Interviewer: What is the target?

Designer: Shikimate kinase from Actinomycetes, which phosphorylates shikimate on the route to aromatic amino acids.

Interviewer: And the site? Here are the sequences of the target and an 89-residue minibinder.

Target: MSPRVVLVGPPGAGKSSVGRRVAAHLGMRLRDTDTDIERLAGKAITEIFIDDGEPAFRQMEREAVSAALAEHDGVLSLGGGAVGDAGIRAELGRHHVVFLDVGLADAVSRVGLNKDRPLLLDSPRAQLKRLLDERRPLYEEVATVTVVTSGRSIDEVAQEVIAHV

Starting binder: MDKEKKEELKELLKILKEKGYLLSEDSDDEKILKFFETAYEAGFSLKVIELAIKAQSIMFGDQGIIYTEEEYIELLKMAKKKVEEEEKR

Predicted complex (target, then binder):
Amino acid sequence: MSPRVVLVGPPGAGKSSVGRRVAAHLGMRLRDTDTDIERLAGKAITEIFIDDGEPAFRQMEREAVSAALAEHDGVLSLGGGAVGDAGIRAELGRHHVVFLDVGLADAVSRVGLNKDRPLLLDSPRAQLKRLLDERRPLYEEVATVTVVTSGRSIDEVAQEVIAHV
Amino acid sequence: MDKEKKEELKELLKILKEKGYLLSEDSDDEKILKFFETAYEAGFSLKVIELAIKAQSIMFGDQGIIYTEEEYIELLKMAKKKVEEEEKR
């Protein structure tokens, strides 16, 4: 089996919201690899990192993505950092991948930067901008199609994704 | 907190910025150092602070999770427990 569509994009791109709308339209299910990782480990990703470290988390992520690409025939959503792994990028080359391209302002709003004064994010907008700039080439590398999400409703974005499925 | 420990915290800040775990602009270094000093005085070692910052950076970059103050304190406590268990083996 193979996913009908794989959604990639940074935090705030709307992968879950758009993914649910696309899955509902197609009569299919949304699968999220971060949820898979937490289910398999029996604990939150934060706990995995603290307990086992980043290399262990990234290995679990690679395994979860590989398994989902082989098993799932619906909509698949990847974590925002999954494209950092070259093996994941190589596997995605054989799949239909949609990059949900969000602008900085919309990404800021959607990740909830309305929380008062996070202790370590003294410039959360700047951090998100650097994250987006660093990862954009990787999202573009794996994308079959790029769908711009800024200034558009979830329904509008979902309809464009559906048109490319 | 003595002068030597303050210099160690400055070096930690420098290393974390160089490795991309802290992306703060120059105007906020004093704020970050004050947080490090406060966390250290509250009983969180440099190793604990480093582990918590790395974990926060990954969760932000992968899931866009931004910790509230309460959630970040819990992250520091989790990191402290892990570090203390490793040191007591």

Designer: The site includes a helical patch around target Ile45, Phe49 and Ile50, a leucine-rich loop from Lys115 to Ser123, and the following helix, bearing Arg130. All structures and changes in binding here are computed, with no measurement to confirm them.

Interviewer: Each mutant builds on the best design so far and is compared with it. Would ordering L75Y give me a better binder?

Designer: No, a worse one is predicted. Binder Leu75, on helix 4, rests against target Ile50, whereas tyrosine lies against Thr46. The larger ring probably fits this spot less well.

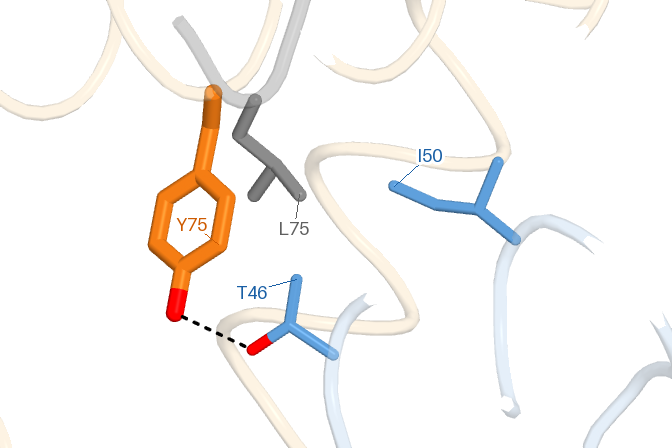
L75Y beside target Thr46 and Ile50, with the old side chain gray, the new one orange and target residues blue. Here and below, any dashes link polar atoms that lie close in one sampled model; the description keeps to bonds found in a majority of the models.

Interviewer: Which way does affinity move with L22M?

Designer: It stays put in the prediction. Leucine in this binder loop only grazes target Leu120. Methionine makes fuller contact, to no evident benefit.

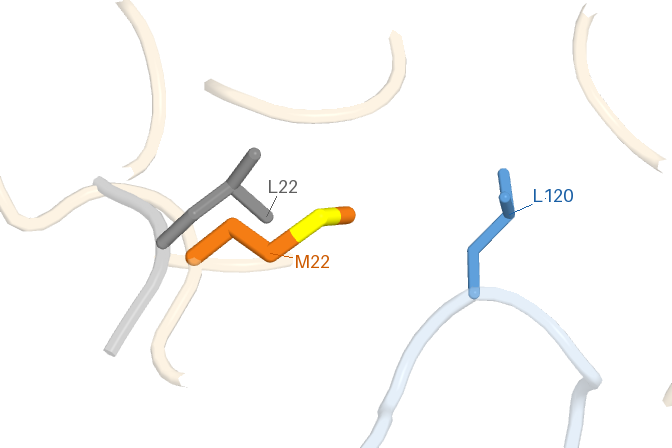
L22M with target Leu120.

Interviewer: Tell me whether L23D improves affinity.

Designer: Yes, predicted affinity improves, and we carry it forward. Binder Leu23 lies against target Gln127 and Arg130. Aspartate keeps those contacts, reaches Ala126, forms a salt bridge with Arg130 and makes a backbone hydrogen bond to Asp122. These polar gains plausibly outweigh sitting near Asp122's negative charge.

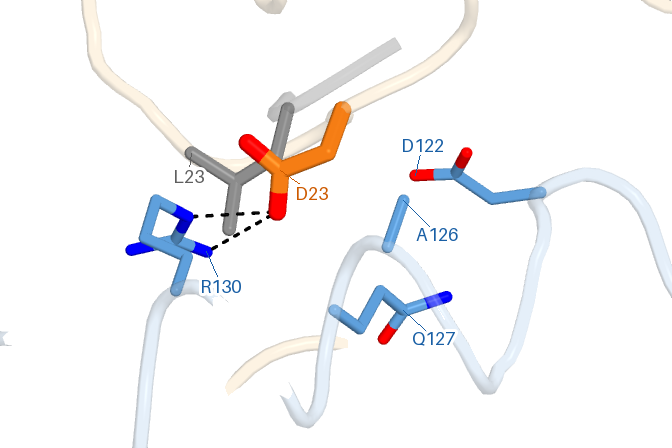
L23D with target Asp122, Ala126, Gln127 and Arg130.

Interviewer: Does F60S with T68A impair binding?

Designer: Yes, modelled binding is severely impaired. Binder Phe60, on helix 3, nestles among target Val111, Pro124, Gln127, Leu128 and Leu131, and serine leaves that largely hydrophobic pocket nearly empty. Binder position 68 goes from skimming the target loop to touching Arg117. Losing the ring is the likelier cause, though neither mutation appears alone.

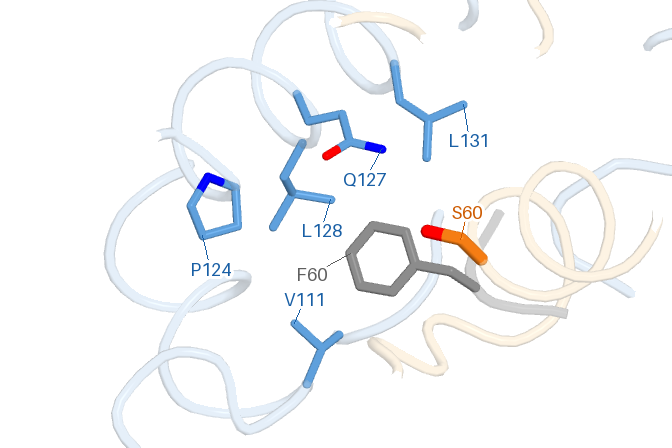
F60S with target Val111, Pro124, Gln127, Leu128 and Leu131.

Interviewer: Would the L22Q, M59S mutant bind better or worse?

Designer: About the same, by prediction. Binder Gln22 hydrogen-bonds to the backbone of target Asp122, a residue leucine simply leans on. Ser59 gives up methionine's packing against target Ile45 and Thr46, and binder Asp23 loses its salt bridge. Gains and losses may cancel.

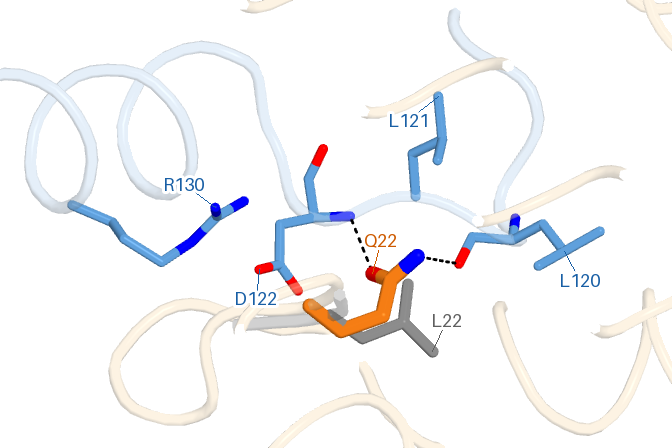
L22Q with target Leu120, Leu121, Asp122 and Arg130.

Interviewer: Does I66V compromise recognition of the target?

Designer: No, computed recognition is unaffected. Binder Ile66, in a loop, touches target Val111, Pro118, Leu120 and Pro124. The smaller valine keeps Pro118, meets Gly112 and makes a backbone hydrogen bond to Lys115, which may compensate.

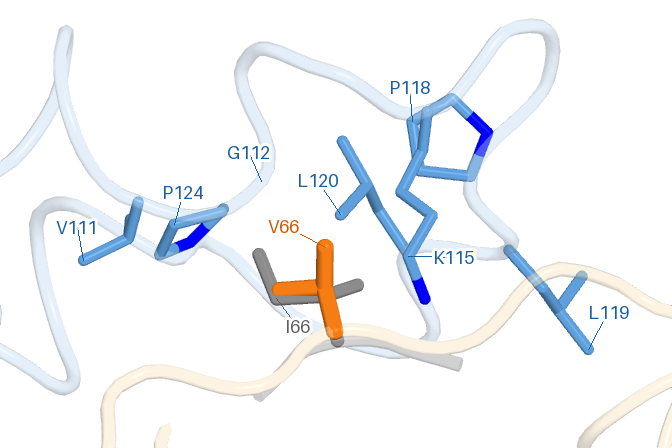
I66V with target residues including Val111, Gly112, Lys115 and Pro118.

Interviewer: Would ordering D23K with K54I get me a better binder?

Designer: No, the prediction is a worse one. Binder Lys23 makes a salt bridge with target Glu134 in place of Arg130, and drops the hydrogen bond to Asp122. Ile54 loses lysine's contact with target Phe49. Either change could be responsible.

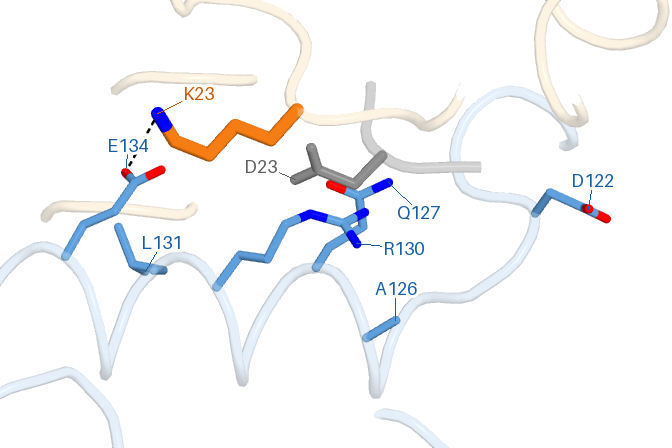
D23K with target residues including Asp122, Arg130 and Glu134.

Interviewer: Where does affinity go with L22F and K82M?

Designer: Sharply downward in the prediction, and the mutant has no reliable placement on the target. Beforehand, binder Leu22 touches target Asp122, while Lys82 lies against Ile50 and Asp51 and hydrogen-bonds to the Asp51 backbone. Methionine's side chain cannot donate that bond, but without a trustworthy structure I can't assign blame.

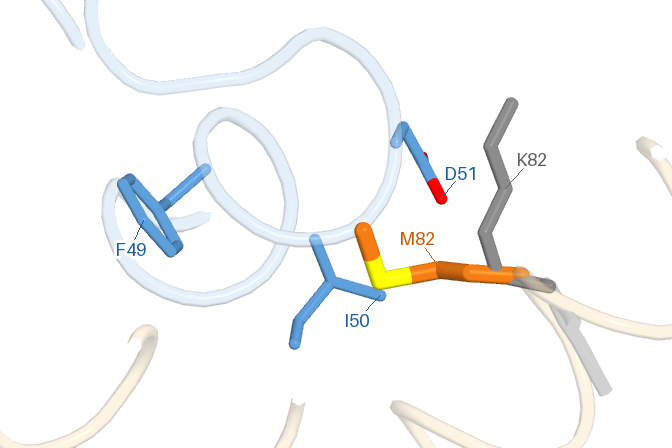
K82M laid onto the earlier design's pose, with target Phe49, Ile50 and Asp51.

Interviewer: Do A55V and E69L together improve affinity?

Designer: Yes, computed affinity improves, so both stay. Binder Val55, on helix 3, meets target Phe49 and Ile50 as alanine does, but offers more hydrophobic surface. Position 69 only brushes the target loop, whether glutamate or leucine. Snugger packing by valine is plausible, but the credit belongs to the pair.

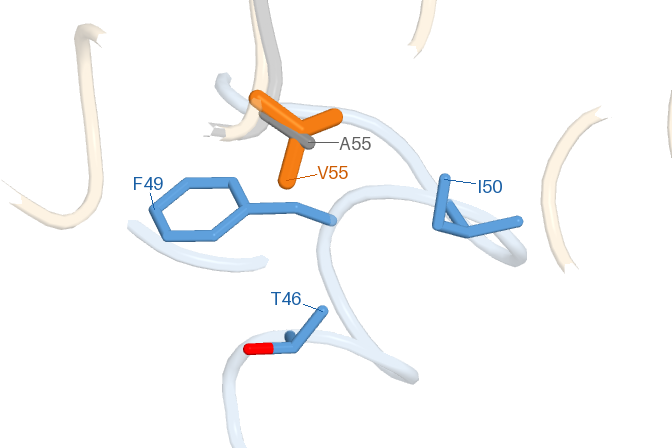
A55V with target Thr46, Phe49 and Ile50.

Interviewer: Does I58L impair binding?

Designer: No, it improves predicted binding and joins the best design so far. Both residues, on binder helix 3, contact target Phe49 and Glu54, while binder Asp62 actually loses its salt bridges to target Arg58 and Arg135. The contacts don't explain the gain, though leucine generally suits helices better.

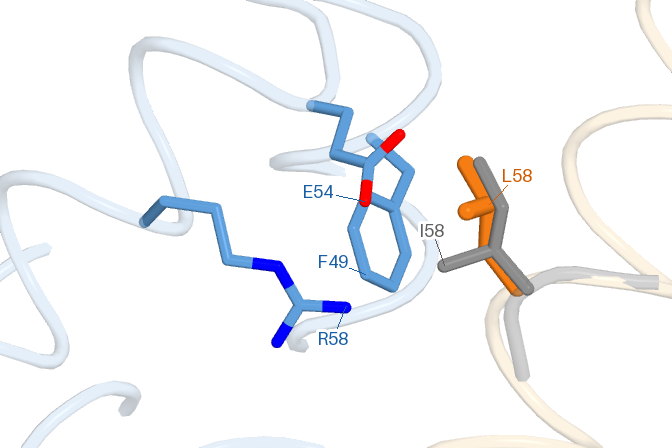
I58L with target Phe49, Glu54 and Arg58.

Interviewer: Would M59Q bind better or worse?

Designer: Neither; it is predicted to bind about equally. Binder Met59 covers target Ile45, Thr46 and Phe49. Glutamine gives up Ile45 but hydrogen-bonds to Thr46. Binder Asp62 regains its salt bridges, with no net advantage.

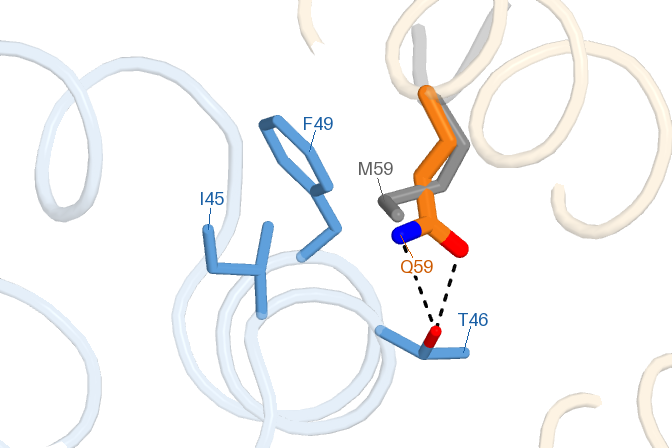
M59Q with target Ile45, Thr46 and Phe49.

Interviewer: Does L75M compromise recognition?

Designer: No, modelled recognition is unchanged. Binder Met75 only brushes target Thr46 and Ile50, loosening leucine's contact with Ile50. A flexible aliphatic chain seems easier to accommodate here than tyrosine's ring.

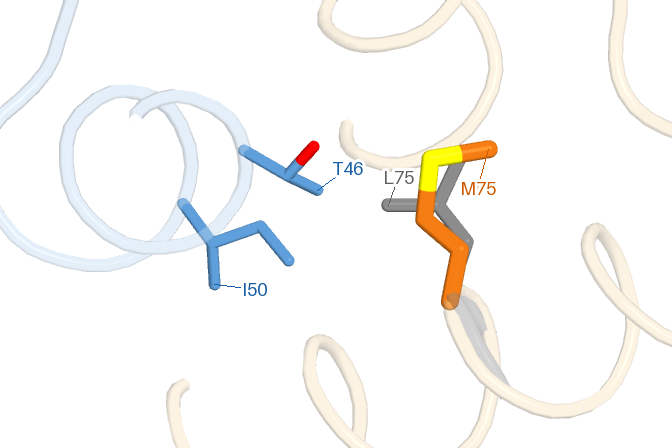
L75M with target Thr46 and Ile50.

Interviewer: Would ordering I66V on the present design give me a better binder?

Designer: No, expect an equivalent one. Binder Val66 keeps target Pro118 and Leu120, loses Val111 and Pro124, and again makes a backbone hydrogen bond to Lys115. It looks like another even trade.

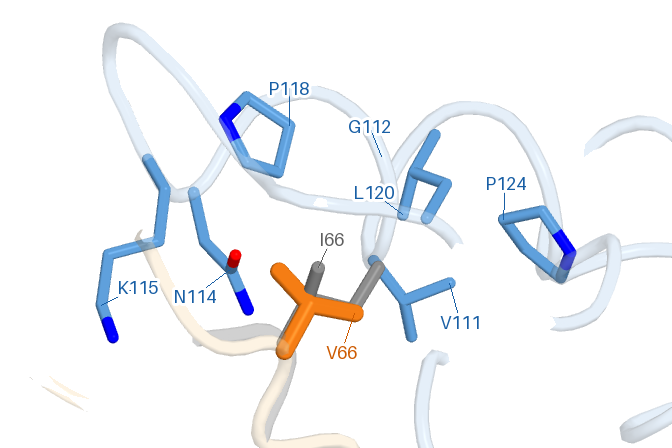
I66V with target residues including Val111, Lys115, Pro118 and Leu120.

Interviewer: Which direction does G64N take affinity?

Designer: Steeply downward, as computed. Binder Gly64, in a loop, sits just within reach of target Pro11 and Val111. Asparagine presses against both, while binder Asp62 loses its backbone hydrogen bond with target Gly80, and binder Phe60 loses target Leu131. The loop probably needs glycine's small size or backbone freedom.

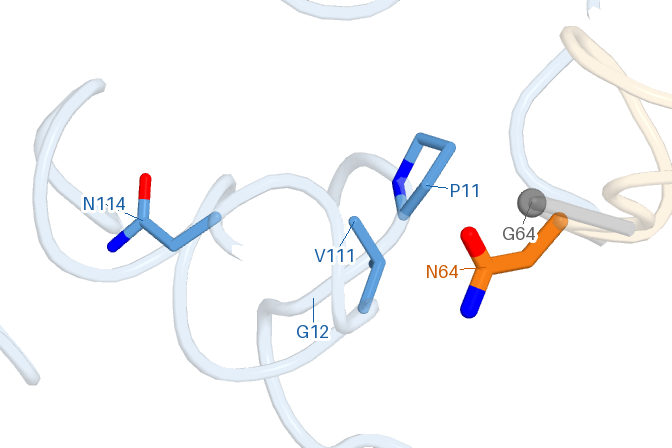
G64N with target Pro11, Gly12, Val111 and Asn114.

Interviewer: Tell me whether F35M with F60Y improves affinity.

Designer: No, predicted affinity drops steeply, and the binder shifts on the target. Binder Met35, on helix 2, keeps target Leu119 but loses phenylalanine's contact with Leu121. Tyr60 leaves target Val111, Gln127, Leu128 and Leu131 and hydrogen-bonds to the Pro124 backbone. The pocket may not accept a hydroxyl, though F35M could contribute too.

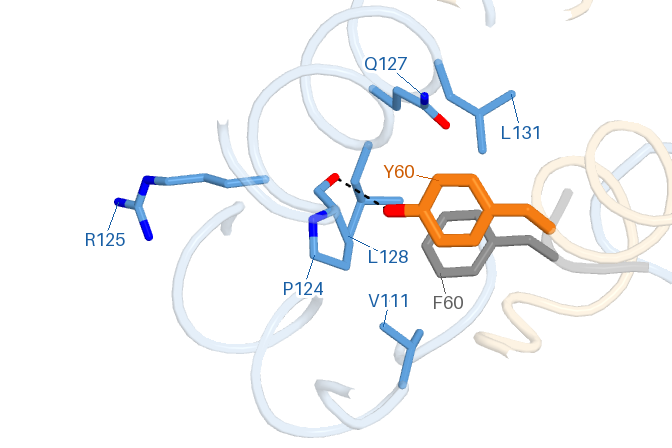
F60Y with target residues including Val111, Pro124, Leu128 and Leu131.

Interviewer: Does G20Y impair binding?

Designer: Yes, badly, in the prediction. Binder Gly20 makes a backbone hydrogen bond to target Arg130. Tyrosine loses it and scarcely reaches target Gln127, and binder Asp23, Lys31 and Phe35 also lose contacts. The bulky side chain likely disturbs how this loop sits.

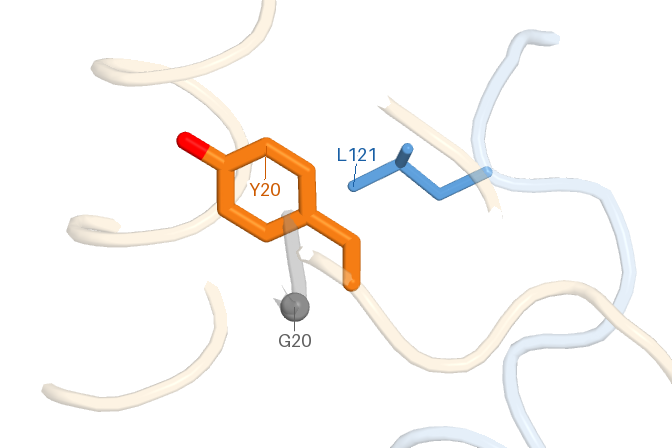
G20Y with target Leu121.

Interviewer: Would Y67H with L69H bind better or worse?

Designer: Worse, by prediction. Binder Tyr67 shares a backbone hydrogen bond with target Leu119, while His67 makes one to Arg117 instead. His69 settles against target Pro118, where leucine only skims Leu119, and binder Glu71 loses its salt bridge with target Lys115. The pair may misalign the binder along the target loop.

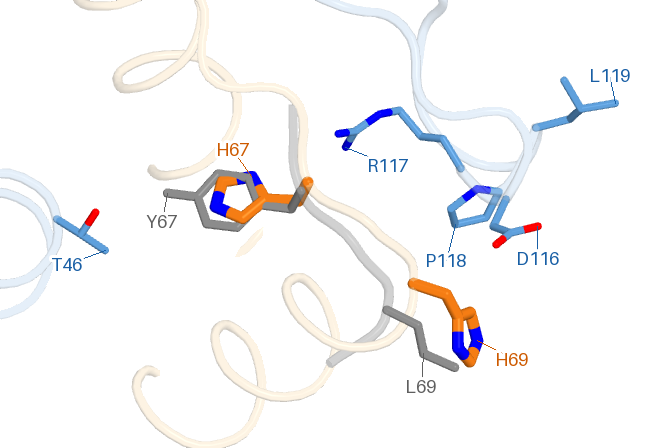
Y67H and L69H with target Thr46, Asp116, Arg117, Pro118 and Leu119.

Interviewer: Does I66V with A79N compromise recognition?

Designer: Yes, computed recognition suffers. Binder Val66 now has only faint contacts, Asn79 pushes against target Ile50, which alanine hardly reaches, and binder Gly20 and Asp23 lose backbone hydrogen bonds. Since I66V alone is neutral, suspicion falls on the polar asparagine beside hydrophobic Ile50, or on the combination.

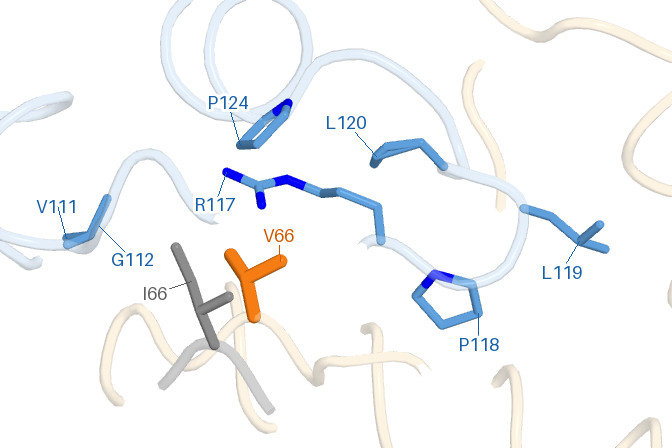
I66V with target residues including Val111, Arg117, Pro118 and Pro124.

Interviewer: Which design is best overall?

Designer: The one carrying L23D, A55V, I58L and E69L. It is predicted to bind far better than the starting design, with a confidently modelled interface.

Its sequence is: MDKEKKEELKELLKILKEKGYLDSEDSDDEKILKFFETAYEAGFSLKVIELAIKVQSLMFGDQGIIYTLEEYIELLKMAKKKVEEEEKR

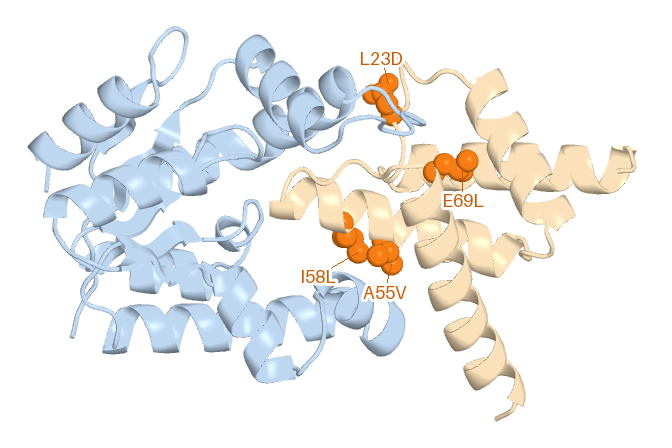
The final complex, with the target pale blue, the binder pale orange and side chains that differ from the start as orange spheres.

Interviewer: So what does this target want from a binder?

Designer: The predictions favor hydrophobic cover for target Phe49 and Ile50, supplied by binder Val55 and Leu58, with an aliphatic residue at 75. They favor binder Phe60 in the pocket formed by target Val111, Leu128 and Leu131, and retain binder Phe35 against target Leu119 and Leu121. For polar contacts, they favor binder Asp23 near target Arg130, and keep binder Tyr67 along the target loop and Lys82 by target Asp51.

Binder positions 22, 59 and 66 tolerate some modest substitutions. The predictions argue against enlarging binder Gly20 or Gly64 and against tyrosine at 75. Less certainly, since these come from paired mutations, they disfavor serine or tyrosine at 60, lysine at 23 and asparagine at 79.